The target is a terminase from Thiothrix, possibly a single domain of it.

Target sequence: MLSPAAQHRQQHDVQLQVQREQATHDAPIVAPVSEEHAAGNDYRLMRIRLDDDARRLASIRSRDRANQMKHSILPHYWNYCSAVISRNTTKPDSVITRVCIWCFDIGEISNGLLLAEFALGRYLTKPDGYRHTQSPAGFKRNLAEILAETLADTVLKNQTPHSAANHLWHLMELVKQHDITDHINAKLHRAYAMAVVSTDPATAIQHYTESERLRPLASNRKVISRLEKQKEIRHETE

Starting binder sequence: DDDDDDDDDDDDDDDDWSDYIRAQANLALAILRYLSRRFADFDPKGVDPDEAKSFAKRMYLFAQNYVELYRLAYEYLNE

Modelled complex:
């Protein structure tokens, strides 16, 4: 049982962890541009721009201001991303992966999913390819994990709208065959359950149950029980 | 009045919106071509029906999103 002061400290510690994870999204890419990796002049030039943009973002102390700058930065990458996707390369691309992450950071999930279809479909999430987006100090997640946790945390913190349901479903389909931790996968299932609970309680129960299987929480069991009772009452009053 | 050397059209803010729509259309077209190629590579004898349904729904969601985006852009440009 936590005192009020301890509860405030716990909430503060969770907020600091979220801020540290977001900082890795904005950190400059430290991995060098390999000769085989740079399939052409376009990648080298876009890495220079990306590294400059990441340095500018990392210098901004306010998370809201950094995310606002991403809105003006991201459109400069669309033509590059289109060209890479059209060439259908299998080589790792740190520009597409970072741009994909930034799309999710600012809530442009439809554009992020476009990039994720390519990046996750071409196995650009391999540890070697993905490591180009890490800081040396402790980047610990692959692209699928980053996208899943970012979207899930956004939905879990918000008043859950129906439009998030399609985004979550889409991302869940993309990450099915990728190796993500049980903790992140549990968050993803719980977020999806919350997104559909008002329109499809049976599906919500299924995903709360899967979230509970991946990471047992008393709150999942309470929600499941409540939804099953509500389902029985509705059927009785028809 | 120019800000940075990283933008092609900084001097003409009114045209930035049509350049934005064009870049979005090019990205969507590139993805649709990529996904269509992946779908055409399905071997019907070896394809899990649930995976084929998943693929079709993901394509539908992309198309639905871009139809809505272009409808809004059309209304804006014609007001």
């Amino acid at each position: 049982m936590l005192s009020p002061a301890a509860q405030h400290r716990q909430q503060h510690d969770v907020q600091l962890q979220v801020q540290r994870e977001q900082a890795t999204h904005d950190a400059p890419i430290v991995a060098p541009v390999s000769e085989e990796h740079a399939a052409g002049n376009d990648y080298r030039l876009m890495r220079i721009r990306l590294d400059d943009d990441a340095r500018r973002l990392a210098s901004i102390r306010s998370r809201d201001r950094a995310n606002q700058m991403k809105h003006s930065i991201l459109p400069h990458y669309w033509n590059y991303c289109s060209a890479v996707i059209s060439r259908n390369t299998t080589k790792p691309d740190s520009v597409i992966t970072r741009v994909c992450i930034w799309c999710f950071d600012i809530g442009e999930i439809s554009n992020g999913l476009l990039l994720a279809e390519f990046a996750l479909g071409r196995y650009l999430t391999k540890p070697d390819g993905y490591r180009h987006t890490q800081s040396p100090a402790g980047f610990k997640r692959n692209l699928a994990e980053i996208l899943a946790e970012t979207l899930a945390d956004t939905v879990l913190k918000n008043q859950t709208p129906h439009s998030a349901a399609n985004h979550l479903w889409h991302l869940m389909e993309l990450v099915k065959q990728h190796d993500i931790t049980d903790h992140i996968n549990a968050k993803l299932h719980r977020a999806y359950a919350m997104a559909v609970v008002s329109t499809d309680p049976a599906t919500a129960i299924q995903h709360y149950t899967e979230s509970e299987r991946l990471r047992p929480l008393a709150s999942n069991r309470k929600v499941i029980s409540r939804l099953e009772k509500q389902k029985e009452i509705r059927h009785e009053t028809e | 009045d120019d800000d940075d050397d990283d933008d092609d059209d900084d001097d003409d803010d009114d045209d930035d919106w049509s350049d934005y729509i064009r870049a979005q259309a090019n990205l969507a077209l590139a993805i649709l071509r990529y996904l269509s190629r992946r779908f055409a590579d399905f071997d019907p004898k070896g394809v899990d029906p649930d995976e084929a349904k998943s693929f079709a729904k993901r394509m539908y969601l992309f198309a639905q999103n871009y139809v809505e985006l272009y409808r809004l852009a059309y209304e804006y440009l014609n007001e």

All structures and effects described here come from computational predictions of the binding interface, not from measurements.

Carrying D7K+R58A, the binder is predicted to bind far worse than the parent sequence, and no reliable pose emerges. Binder Asp7 has no steady contact, whereas Arg58 forms a salt bridge with target Glu117 and lies against Trp169, His170 and Leu174. Losing that long, charged side chain is the likelier cause.

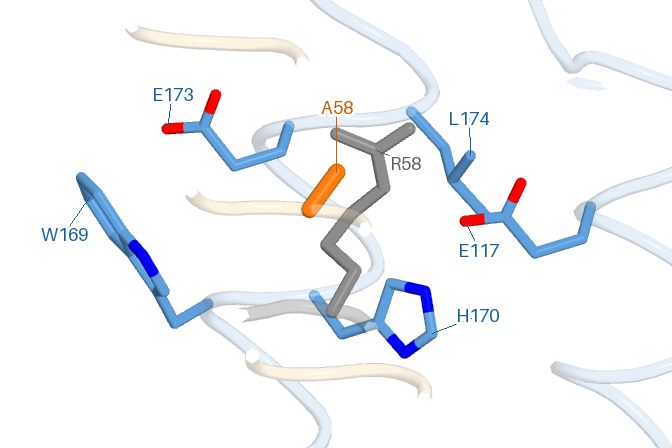
R58A near target Glu117, Trp169 and His170, with the old side chain gray, the new one orange and target residues blue. Throughout, dashed lines are the polar contacts of just the one model drawn; the description keeps to bonds found in a majority of the models.

Following A23Y+L61K, the modelled complex is less stable. Binder Tyr23 adds target Asn79 to alanine's contact with Trp78, but Lys61 keeps only Trp169, losing Asn166. The binder's Asn65 also loses its hydrogen bond to target Ser110, and its Tyr66 leaves Leu114.

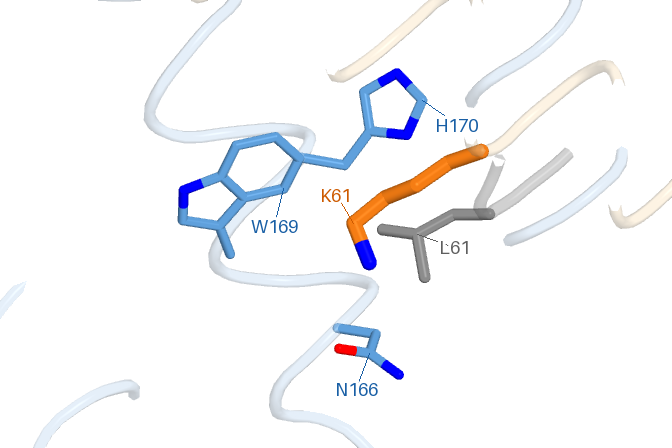
L61K beside target Asn166, Trp169 and His170.

When you put Y34V+R58M into the binder, predicted affinity falls sharply and the pose becomes uncertain. Valine lacks the reach of binder Tyr34, which covers target Ile85, Asn88, Phe118 and Arg122, while methionine cannot form a salt bridge with Glu117. Either loss could be responsible.

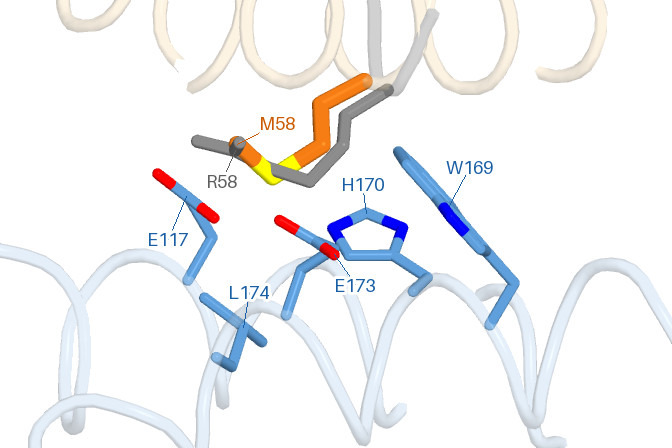
R58M near target Glu117, Trp169 and His170.

With K57R+Y66M, the binder is expected to bind like the parent sequence, which stays unchanged. Binder Arg57 rests on target Trp169 as lysine does. Met66 gives up tyrosine's contact with target Leu114, suggesting that this contact is dispensable.

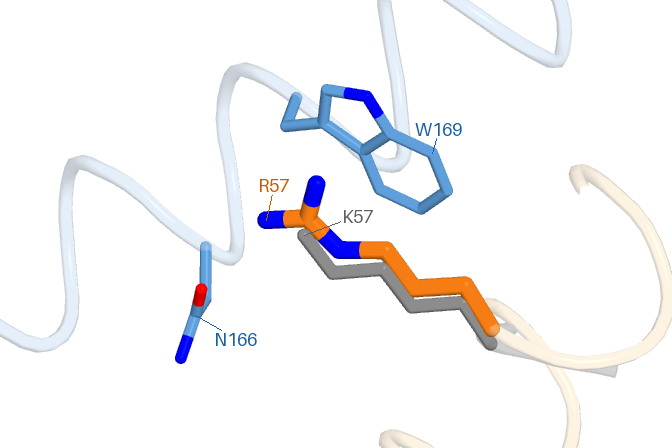
K57R beside target Asn166 and Trp169.

Following A30K+L61V, the predicted complex is much less stable, with no dependable pose. Binder Ala30 sits against target Ser82 and Ile85, where lysine may not fit, and valine may be too short to replace leucine against Asn166 and Trp169.

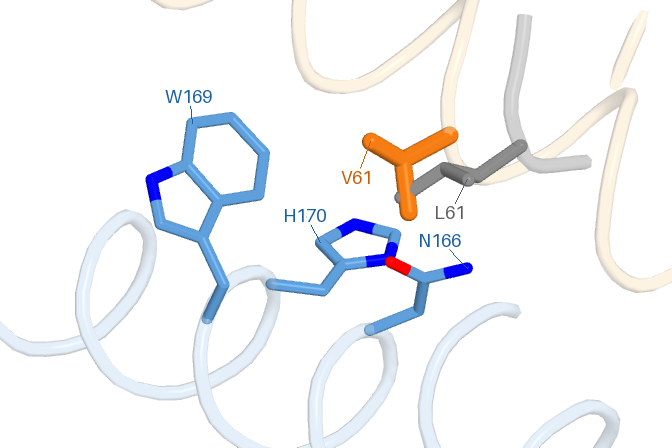
L61V beside target Asn166, Trp169 and His170.

When you put N65Y+Y66K into the binder, predicted affinity rises, and the pair enters the parent sequence. Binder Asn65 offers just a hydrogen bond to target Ser110, whereas Tyr65 spreads over Ser110, Leu113, His167 and His170, hydrogen-bonding to the last. Lys66 leaves target Leu114. The broader aromatic contact plausibly helps, though neither substitution is tested alone.

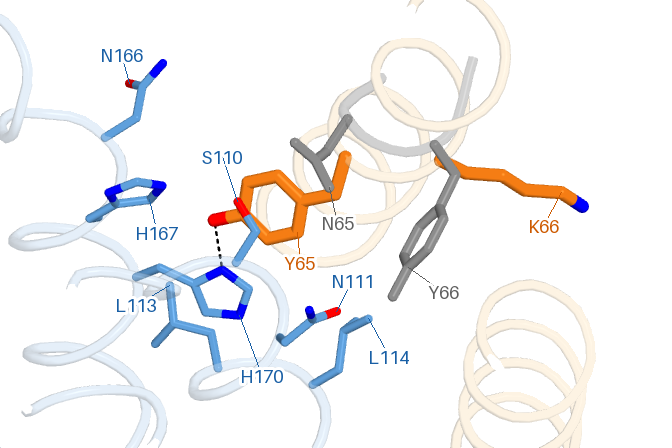
N65Y+Y66K near target Ser110, Leu113, Leu114, His167 and His170.

Carrying L61Y, the binder is predicted to bind worse. Tyrosine keeps leucine's contacts with target Asn166, Trp169 and His170 and even adds a hydrogen bond to Asn166. The contacts do not explain the decline.

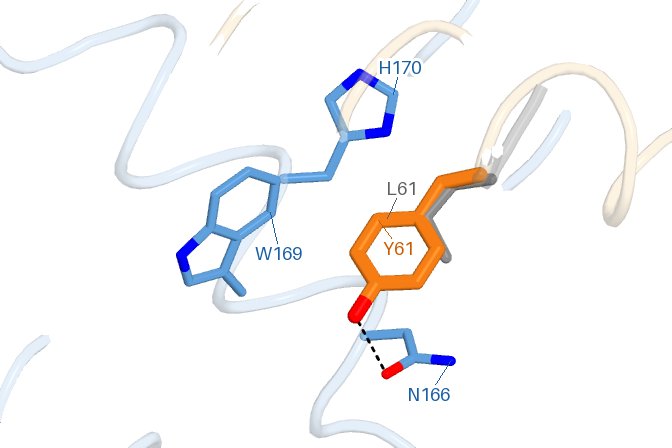
L61Y beside target Asn166, Trp169 and His170.

Following R38T+R58V, the modelled complex is far less stable. Binder Arg38 only grazes target Glu117 and Gly121, and threonine meets Thr125 instead. Val58 retains target Trp169 and His170 but loses Leu174 and the Glu117 salt bridge. Every Arg58 replacement accompanies a large drop, which implicates it, although each has a companion substitution.

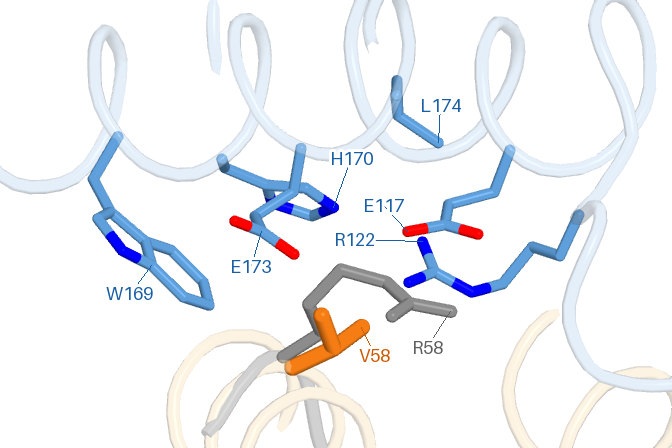
R58V near target Glu117, Trp169, His170 and Leu174.

When you put L27F+Y34A into the binder, predicted affinity falls and the pose shifts. Binder Phe27 keeps target Trp78 and Leu115 and gains Asn111, but loses Cys81 and the backbone hydrogen bond to Ser82. Of tyrosine's partners, Ala34 retains only target Ile85. New contacts with target Tyr123 and Leu124 apparently do not compensate.

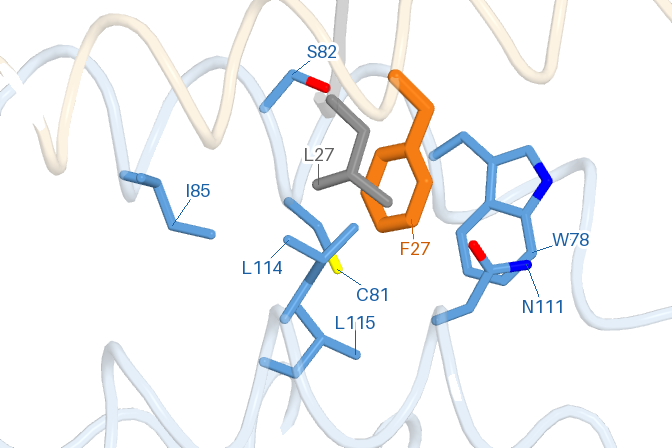
L27F among target Trp78, Cys81, Ser82, Asn111 and Leu115.

With A30F+Q64R, the binder is expected to bind worse than the parent sequence. Binder Arg64, like glutamine, merely brushes target Asn166. Phe30 keeps target Ser82 but loses Ile85, and nearby binder Leu27 loses Cys81 and its hydrogen bond to Ser82. The ring may be wedging the helices apart.

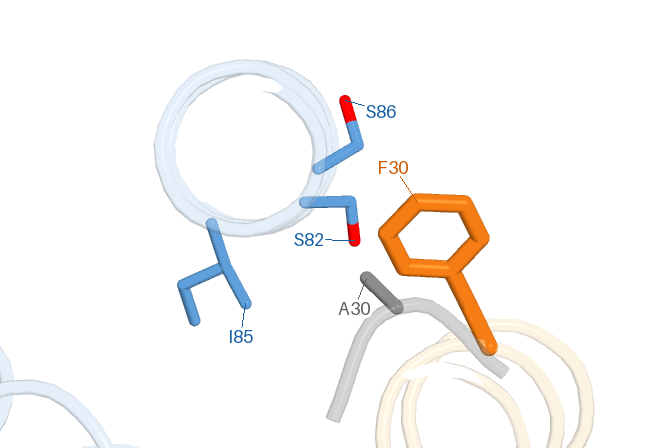
A30F beside target Ser82, Ile85 and Ser86.

Following Q24L+S36G, the predicted complex is more stable, and both substitutions are carried forward. Binder Leu24 keeps glutamine's contact with target Trp78 and adds Asn111, while position 36 has no steady contact before or after. Binder Leu27 and Ala28 now meet target Leu114, although Tyr65 leaves Leu113, His167 and His170. Closer hydrophobic packing along the first helix may explain the gain, but the substitutions are not separated.

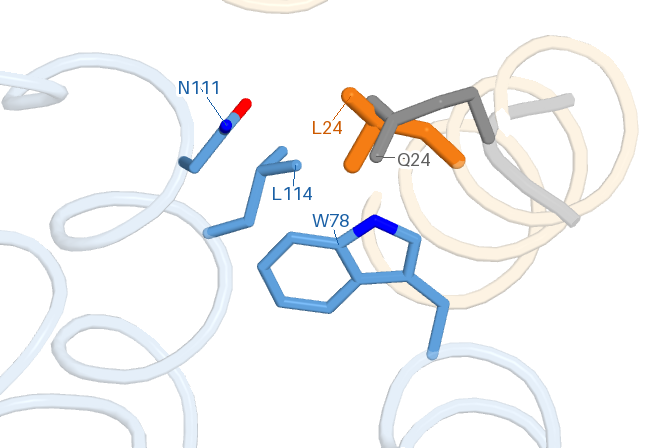
Q24L near target Trp78, Asn111 and Leu114.

When you put Y20A into the binder, predicted affinity falls steeply. Binder Tyr20 lies against target Pro75 and His76 and hydrogen-bonds to the histidine, whereas alanine reaches only Pro75. Binder Leu27 and Ala28 also lose target Leu114, so the tyrosine seems to hold this stretch of helix in place.

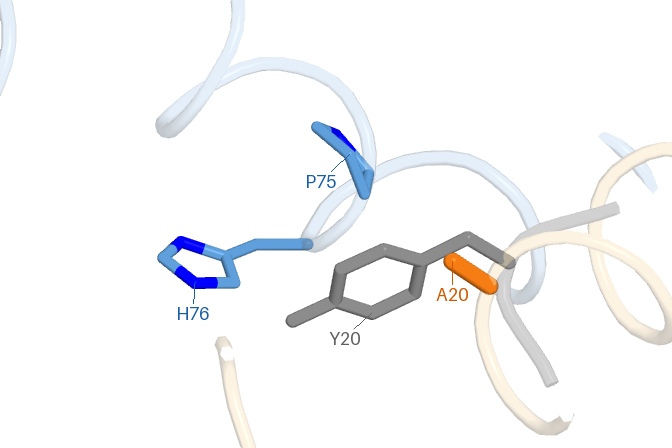
Y20A beside target Pro75 and His76.

Carrying F62N, the binder is predicted to bind worse. Binder Phe62 covers target Leu113, Leu114, Glu117 and His170, while asparagine only touches Leu114 and hydrogen-bonds to Glu117. A small polar group appears to be a poor exchange for a ring on this partly hydrophobic patch.

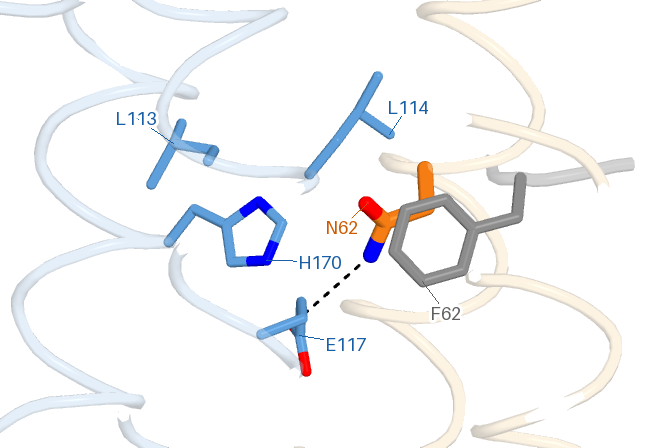
F62N among target Leu113, Leu114, Glu117 and His170.

Following I31V, the modelled complex is more stable, and valine joins the parent sequence. It touches the same target residues as isoleucine: Ile85, Leu114 and Glu117. The smaller side chain may fit more comfortably, but the contacts alone give no reason.

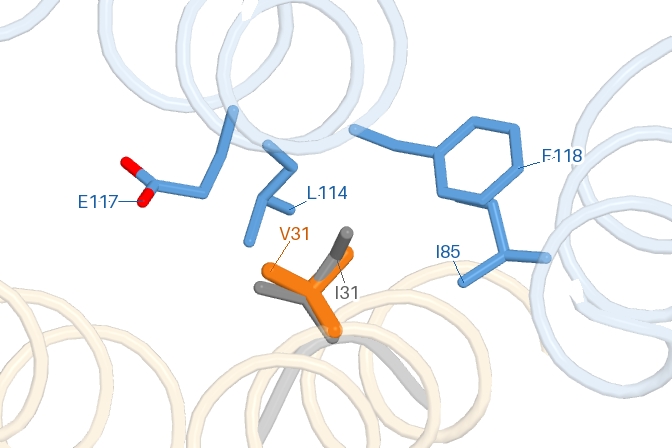
I31V among target Ile85, Leu114, Glu117 and Phe118.

When you put R38N+L61H into the binder, predicted affinity falls. Binder Asn38 gives up arginine's glancing contacts with target Gly121 and Leu124, His61 keeps Asn166 and Trp169, and Tyr65 no longer rests on Asn111. Leucine's shape and nonpolar character may suit position 61 best, though only the tyrosine replacement is tested alone.

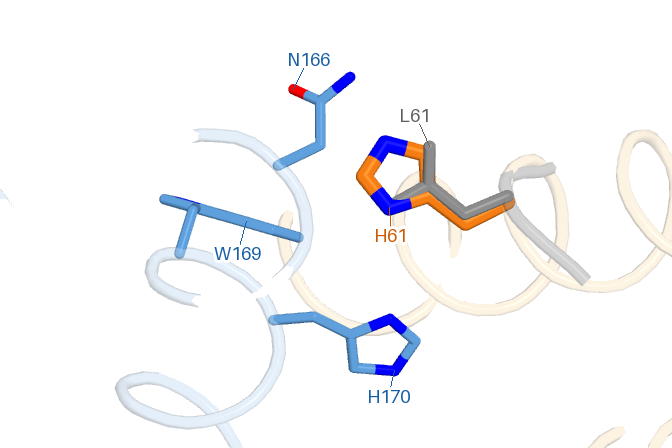
L61H beside target Asn166, Trp169 and His170.

With L69Y, the binder is expected to bind far worse. Binder Leu69 has no steady contact, and tyrosine adds a hydrogen bond to target Asn111. However, binder Tyr20 loses target His76 and Leu27 no longer rests against Ser82, suggesting that the added bulk unsettles the first helix.

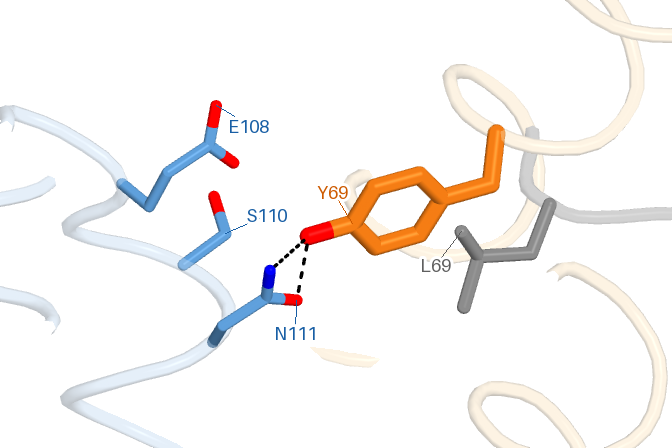
L69Y near target Glu108, Ser110 and Asn111.

Following K57R+L69Y, the predicted complex is far less stable than that of the parent sequence. Binder Arg57 keeps target Trp169, Tyr69 has no steady contact in this step, and Tyr20 again loses His76. Since L69Y alone causes a large drop, it probably accounts for this one.

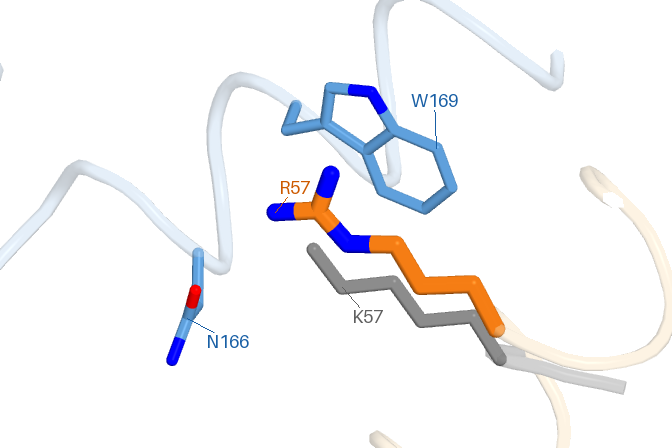
K57R beside target Asn166 and Trp169.

When you put K53N+K57R into the binder, predicted affinity falls sharply and the pose moves. Position 53 has no steady contact either way, and binder Arg57 loses target Trp169. Binder Glu51 gains a salt bridge to target Lys176, but Leu24 leaves Asn111 and Leu27 leaves Leu114. K57R is tolerated alongside Y66M, and the contacts do not reveal why this pair displaces the binder.

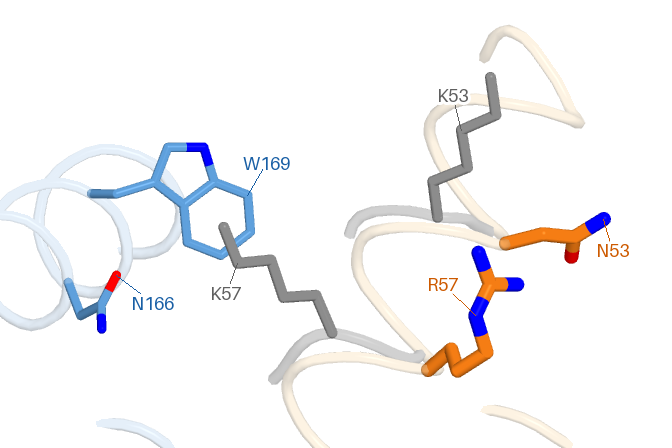
K53N+K57R near target Asn166 and Trp169.

The best design carries Q24L+I31V+S36G+N65Y+Y66K. It has a confidently modelled interface and is predicted to bind far better than the starting binder.

Final binder sequence: DDDDDDDDDDDDDDDDWSDYIRALANLALAVLRYLGRRFADFDPKGVDPDEAKSFAKRMYLFAQYKVELYRLAYEYLNE

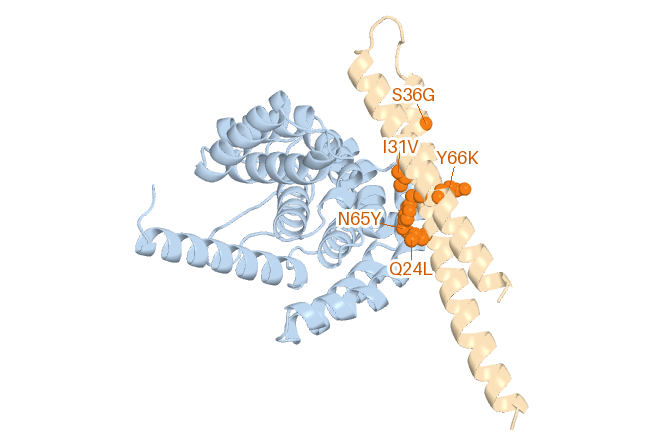
The final complex, with the target pale blue, the binder pale orange and side chains that differ from the start as orange spheres.

On the binder's first helix, the predictions favor Tyr20 against target Pro75 and His76, leucines at 24 and 27 around Trp78, a small residue at 30, and valine at 31 between Ile85 and Leu114. They also support keeping Tyr34 across target Phe118 and Arg122.

On the second helix, they favor Arg58 paired with target Glu117, Leu61 against Trp169, Phe62 over Leu113 and Leu114, and Tyr65, which ends up hydrogen-bonded to Asn111. Evidence is most direct for binder positions 20, 31, 61 and 62, where substitutions are tested singly.

The predictions disfavor shrinking the aromatic contacts, removing the charge at 58, enlarging position 30 and placing tyrosine at 61 or 69. Above all, they favor preserving the fit of both helices, since an added hydrogen bond at 61, 62 or 69 still leaves a weaker predicted complex.